Designing a minibinder against elongation factor 1-beta

The target was elongation factor 1-beta from Nitrososphaerota, a nucleotide exchange factor in protein synthesis. The site covered strands and neighbouring loops, mixing hydrophobic side chains with charged ones.

Target sequence, which may be a single domain: MARLVARIRIMPADAESNLDSVVNSIKSSLPEGMEMKGHAMEPIAFGLKAIVGDFLLEDAEGQMDKLEESIKNVEGVGEIEVMNISRQSVKMK

Starting binder, a helical protein of 79 residues: SRKRRLHRLYMEMYRPVKRYVSQSEFQELLEKYGEKGDFDRFFERVVRLIYRSKYYDENAEELIEELRELVEEMKELLQ

The two are predicted to dock like this:
């Protein structure tokens, strides 16, 4: 039942990409049990921007690889970098 | 367009070095030096991070030479 939150930086494949459309495509591509909790556009350099998203997934073998592959295969996604992985907080009963 | 070429050069520079240098480090150096026209110092500082990386290996020298060429291309584009 443990959950992870992965923060992933997503570089668009093209400078002219509509980043909102890329975000929507990513949300639609996620496997069952995974979701994008939130995202932001971050400036990189020279007016270029990247998407930084927080993704919820199960803490289970192969789940991170599955997530990364799903995002990488979206049209409009160029490169990705996992910035951080943390456990989702669990309150005691 | 100029923005498209800048994007391509950014990706081409970062992709080969990302094993040795985080994107945050690379971006910070580019903002601090490259965007201000000091590409020699930008290049020098990236190479320093590569040499100090625990993942440094013999393949890094070829990547450094490729990086040098891309930095020169970016300098020309921003002229």
């Amino acid at each position: 039942m443990a959950r992870l939150v992965a923060r992933i930086r997503i570089m668009p494949a093209d400078a002219e990409s509509n980043l909102d459309s890329v975000v929507n495509s990513i949300k639609s591509s996620l496997p069952e049990g995974m979701e994008m909790k939130g995202h932001a556009m971050e400036p990189i350099a020279f007016g270029l921007k990247a998407i930084v998203g927080d993704f919820l997934l199960e803490d289970a073998e192969g789940q991170m690889d599955k997530l990364e592959e799903s995002i990488k295969n979206v049209e409009g996604v160029g490169e990705i970098e996992v910035m951080n992985i943390s456990r989702q907080s669990v309150k005691m009963k | 367009s100029r923005k498209r070429r800048l994007h391509r050069l950014y990706m081409e520079m970062y992709r080969p070095v990302k094993r040795y240098v985080s994107q945050s480090e690379f971006q910070e150096l580019l903002e601090k030096y490259g965007e201000k026209g000091d590409f020699d110092r930008f290049f020098e500082r990236v190479v320093r991070l590569i040499y100090r990386s625990k993942y440094y290996d013999e393949n890094a020298e070829e990547l450094i030479e490729e990086l040098r060429e891309l930095v020169e291309e970016m300098k020309e584009l921003l002229q």

On the target, the strands supplied R9, M11, P12, P43 to A45, L48 and G78 to E81, while the loops supplied A13 to E16, F46 and G47. All structures and outcomes here are computed predictions, plausible but never checked by measurement. Each design was made from, and compared with, the best one so far, called the parent sequence.

1. The edit K to L at position 3, in the binder's first helix, gave about the same computed binding. The lysine had rested against target L48, and the leucine reached both G47 and L48. Binder R4 also traded its salt bridge with target D14 for one with E16. The rearrangement brought no clear advantage, so the edit was not kept.

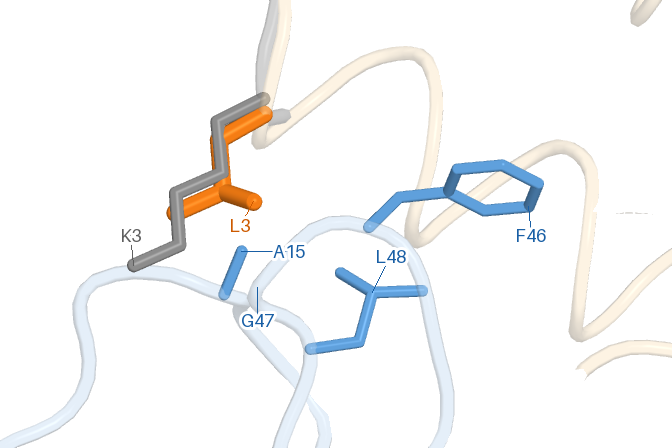
K3L with target A15, F46, G47 and L48, showing the old side chain in gray, the new one in orange and target residues in blue. Here and below, any dashes link polar atoms that lie close in one sampled model; the text follows the consensus of the predictions, so the two can differ.

2. Y to F at position 10, also in the first helix, was likely detrimental to binding. The tyrosine had lain against target M11 and I44. Phenylalanine lacks only the hydroxyl, but this design could not be placed reliably on the target, so the contacts offered no explanation. The parent sequence stayed.

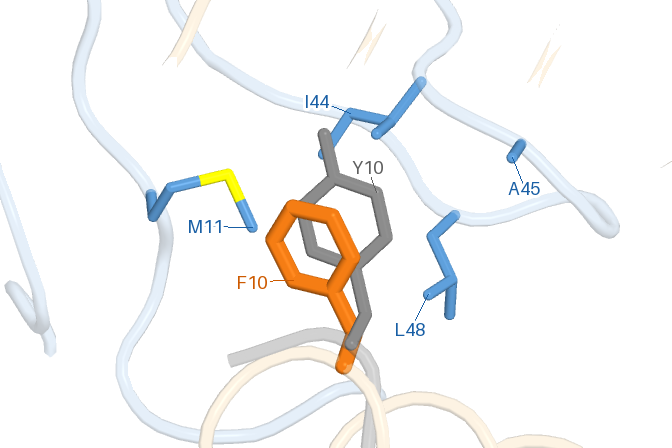
Y10F with target M11, I44, A45 and L48.

3. Carrying S to K at position 1 and H to W at position 7, the binder was predicted to be impaired. The terminal serine had only grazed target E16, whereas the first-helix histidine had hydrogen-bonded to the backbone of target P12 and nestled among P12, D14, A15 and L48. No dependable bound structure emerged. Tryptophan may have been too bulky for that niche, though the edits were not separated. Both were dropped.

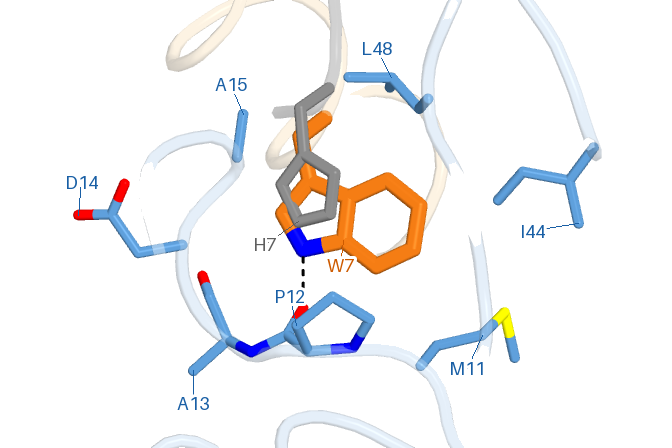
H7W with target M11 to A15, I44 and L48.

4. With Y to W at position 10 and E to F at position 35, the modelled interface was likely worse than that of the parent sequence. Binder Y10 had contacted target M11 and I44. Binder E35, in the second helix, had leaned on target A45 and F46 and hydrogen-bonded to the F46 backbone. A phenylalanine side chain cannot make such a bond, but the binding geometry was uncertain and either edit could have been responsible. Neither was kept.

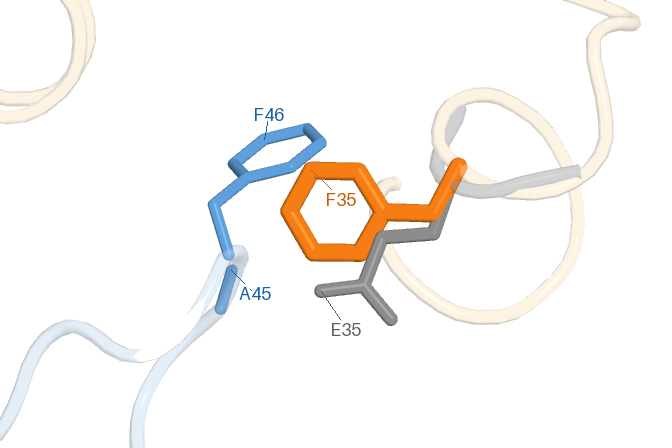
E35F, laid onto the earlier design's pose, with target A45 and F46.

5. For Q to E at position 27, in the second helix, affinity was estimated to be close to that of the parent sequence. Glutamate kept the contact with target I44 but lost glutamine's hydrogen bonds to the P43 and I44 backbone, while binder K3 gained one to the backbone of target G47. The lost bonds may have been worth little, or been compensated. The parent sequence stayed.

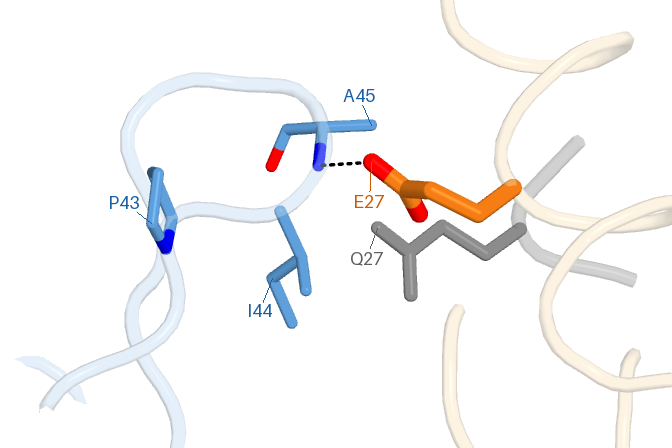
Q27E with target P43, I44 and A45.

6. Q to I at position 27 gave tighter computed binding. Isoleucine gave up the same backbone hydrogen bonds but lay against target R9 as well as I44, and binder S24 gained hydrogen bonds to target E81. A branched hydrocarbon plausibly suited I44 and the aliphatic stretch of R9 better than either polar residue. Although binder K3 and H7 loosened their contact with target L48, this became the parent sequence.

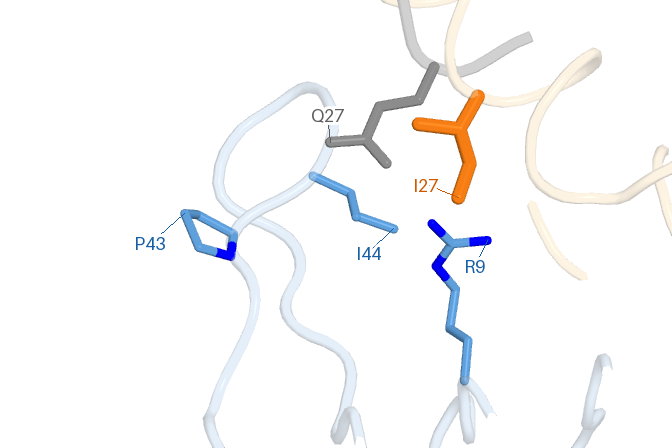
Q27I with target R9, P43 and I44.

7. K to L at position 3, now alongside binder I27, was predicted to benefit binding and was kept. In this parent sequence the lysine only brushed target A15, G47 and L48. Leucine settled against G47 and L48, and binder H7 regained its contact with L48. The edit had been neutral in design 1, so it may have helped here because there was lost packing to restore.

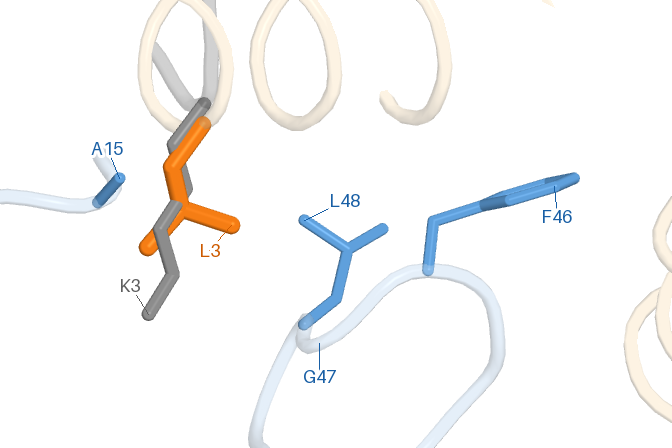
K3L with target A15, F46, G47 and L48.

8. Carrying Q to L at position 23, in the second helix, the binder was severely impaired in predicted binding. The glutamine had contacted target E81 and made a backbone hydrogen bond with it. Leucine preserved both and added target R9, while binder L3 lost target G47. These contacts did not explain so large a drop. The edit was discarded.

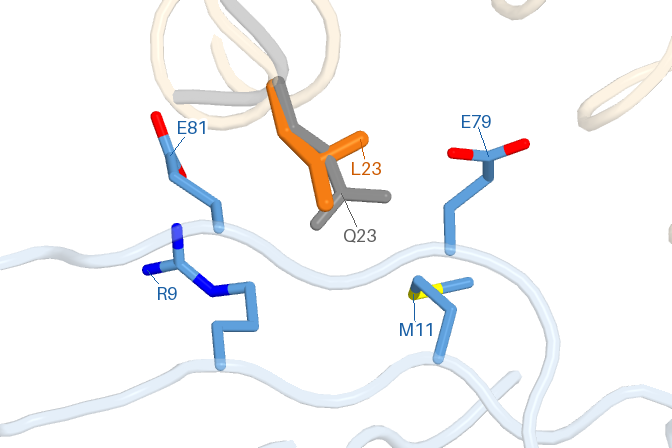
Q23L with target R9, M11, E79 and E81.

9. With I to Q at position 27 and L to A at position 78, the interface was predicted to be worse. Glutamine still touched target R9 and I44 and added a hydrogen bond to R9. Alanine, in the fourth helix, still reached target F46. Both edits removed hydrophobic bulk from the interface, a plausible cost that agreed with design 6 for position 27, but their shares were unknown. Neither was kept.

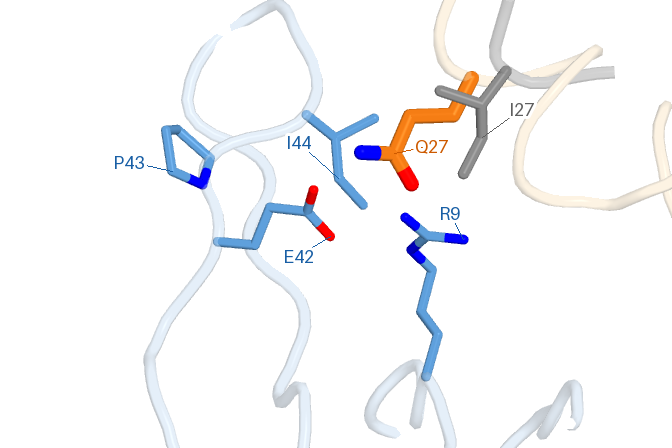
I27Q with target R9, E42, P43 and I44.

10. For L to K at position 3 with R to A at position 52, estimated affinity was lower than that of the parent sequence. Lysine held on to target L48 but lost G47, and binder R4 lost its salt bridge to target E16. Position 52, in the third helix, had no persistent target contact with either residue. Together with design 7, this pointed to the loss of leucine, without excluding an indirect effect of the alanine. The parent sequence stayed.

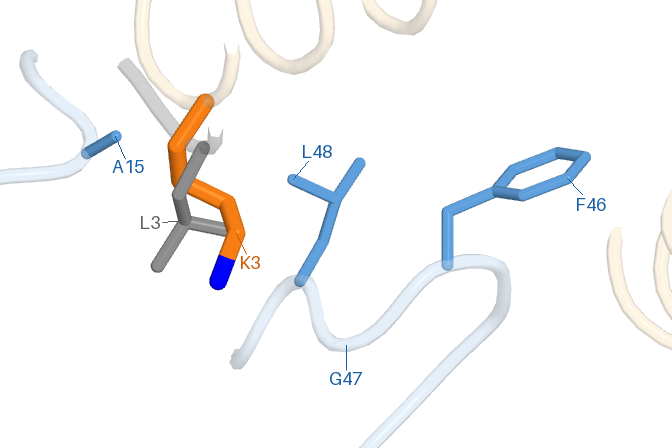
L3K with target A15, F46, G47 and L48.

11. K to R at position 18 with Q to Y at position 23 gave much weaker computed binding. Binder K18, in the first helix, had formed a salt bridge with target E79, and binder Q23 had sat against target E81. Arginine keeps the charge, so the rigid tyrosine ring was perhaps the greater disturbance, but there was no trustworthy bound structure to check. Both edits were dropped.

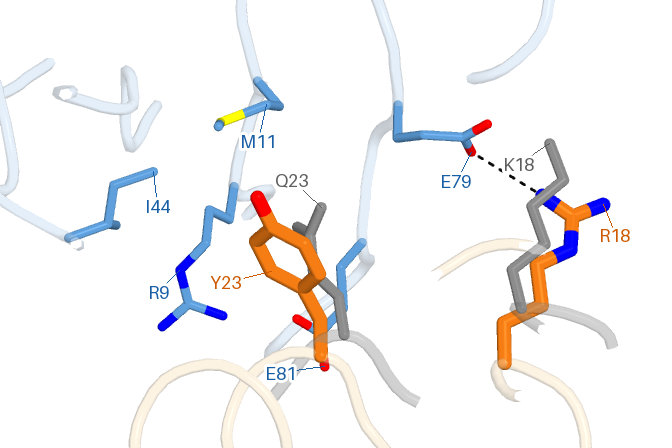
Q23Y and K18R with target R9, M11, I44, E79 and E81.

12. Q to M at position 23 with G to A at position 34 was expected to benefit binding. Methionine kept the backbone hydrogen bond to target E81 and spread across R9, M11, E79, I80 and E81. Its flexible, unbranched chain may have fitted where leucine's branched one did less well. Alanine, which also favors helices more than glycine does, turned a glancing contact between position 34 and target F46 into a firm one, although binder L30 and F39 lost theirs. Either edit could have contributed, and both were carried forward.

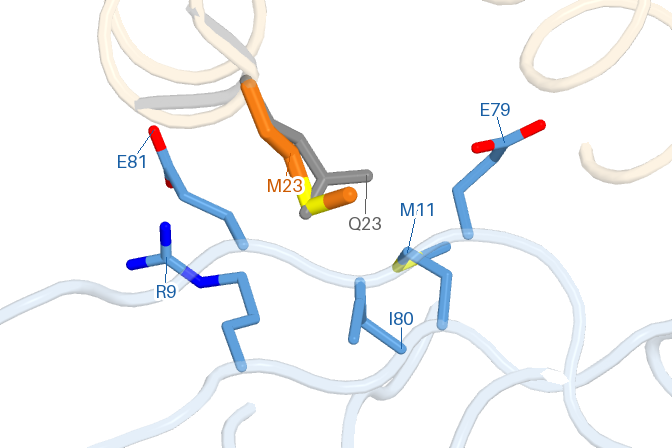
Q23M with target R9, M11, E79, I80 and E81.

13. Carrying E to K at position 31 and E to R at position 66, the binder was improved in modelled binding. In the second helix, E31 had touched target A45 and hydrogen-bonded to its backbone. Lysine instead bonded to the backbone of target P43 and lay along I44, while binder L3 gained target A15 and binder H7 bonded to the backbone of target A13. Position 66, in the fourth helix, made no lasting contact, though both charge reversals may have suited a target with many acidic residues. Both were kept.

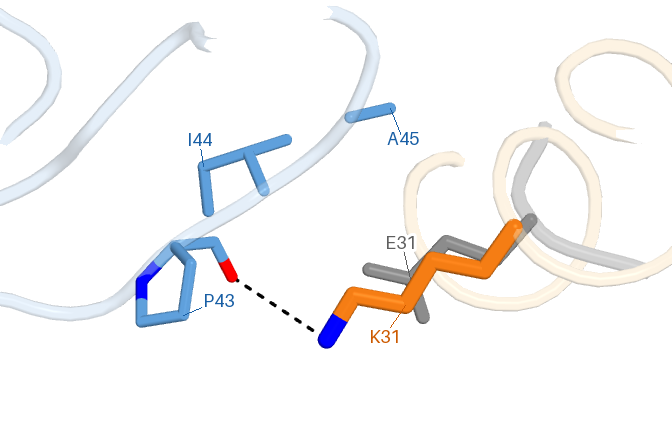
E31K with target P43, I44 and A45.

14. With L to H at position 3 and K to Y at position 18, the predicted interface was far worse. Histidine retained target A15 and L48 but lost G47. Tyrosine gave up the salt bridge to target E79 and found no stable contact in return. Losing that charge pair and placing a more polar residue beside L48 could each have hurt. The parent sequence stayed.

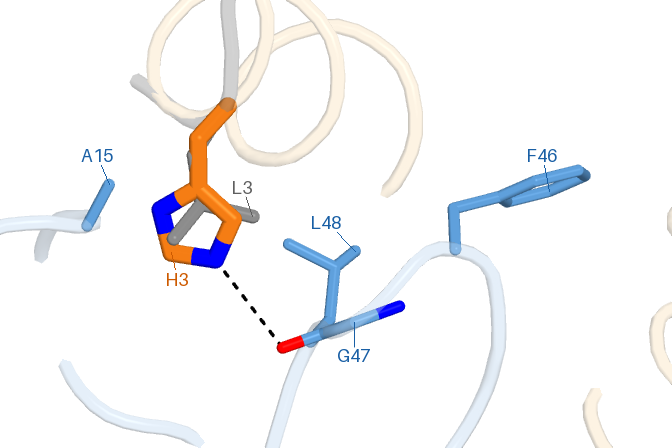
L3H with target A15, F46, G47 and L48.

15. For Y to F at position 10 with F to Y at position 43, affinity was estimated to be higher, and both edits were kept. Either ring at position 10 rested on target M11 and L48, and binder position 43, in the third helix, had no regular target contact before or after. Binder H7 lost its packing against target P12 and its bond to A13, so the contacts did not explain the gain. The contrast with design 2 could reflect the accompanying edit or the changed parent sequence.

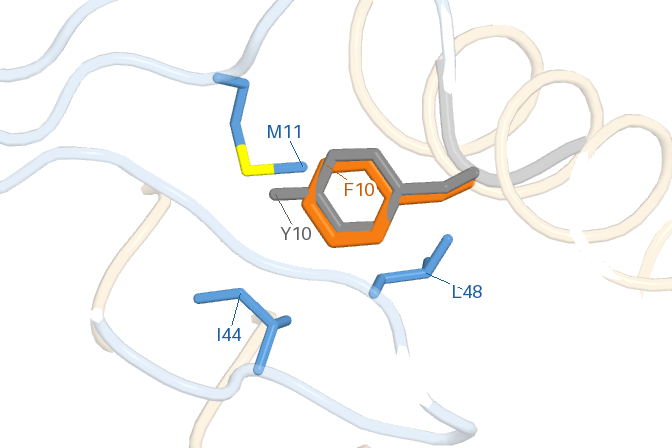
Y10F with target M11, I44 and L48.

16. M to S at position 23 gave much weaker computed binding. Serine made hydrogen bonds to target R9 and E81, but methionine's broad contact with R9, M11 and E79 to E81 disappeared. Polar bonds that compete with water apparently could not replace that packing. The edit was discarded.

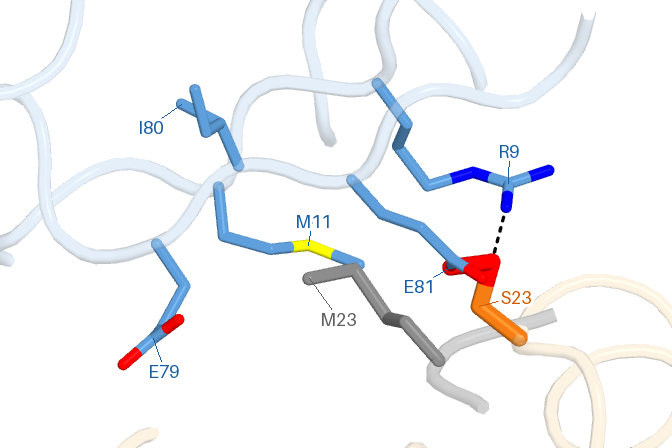
M23S with target R9, M11, E79, I80 and E81.

The best overall was design 15, predicted to bind far better than the starting binder. Its retained edits gave it L3, F10, M23, I27, K31, A34, Y43 and R66.

Final sequence: SRLRRLHRLFMEMYRPVKRYVSMSEFIELLKKYAEKGDFDRFYERVVRLIYRSKYYDENAEELIERLRELVEEMKELLQ

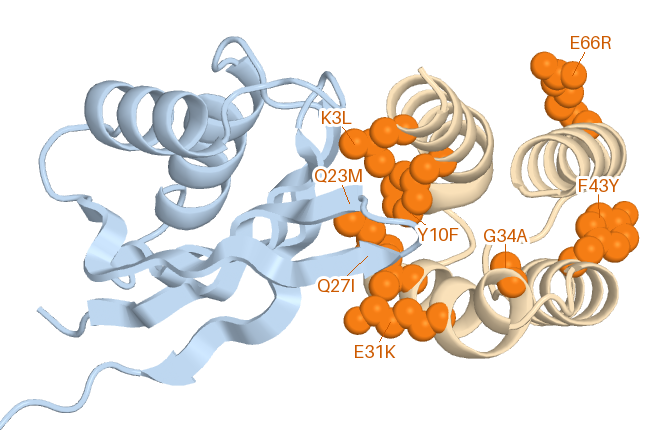
The final complex, with the target in pale blue, the binder in pale orange and side chains that differ from the start as orange spheres.

Against this target, the predictions favored well-fitted nonpolar side chains flanked by polar contacts. Binder position 23 was especially sensitive: flexible methionine across target R9, M11 and E79 to E81 did far better than serine, while leucine, or tyrosine paired with R18, did far worse than glutamine. Isoleucine was favored at binder position 27, against target R9 and I44, and once it was present, so was leucine at position 3, against target G47 and L48.

The best model also placed binder F10 on target M11 and L48, a preference that depended on context, and surrounded target F46 with binder L6, A34, E35, M74 and L78. Binder H7, K31 and E35 hydrogen-bonded to the target backbone, and binder S24 to target R9 and E81. Positive side chains met the acids, with binder R4 at target E16 and binder R15 and K18 at target E79. With less certainty, since these came from paired edits, the predictions favored avoiding tryptophan at binder positions 7 and 10, histidine at 3, tyrosine at 18, phenylalanine at 35 and alanine at 78.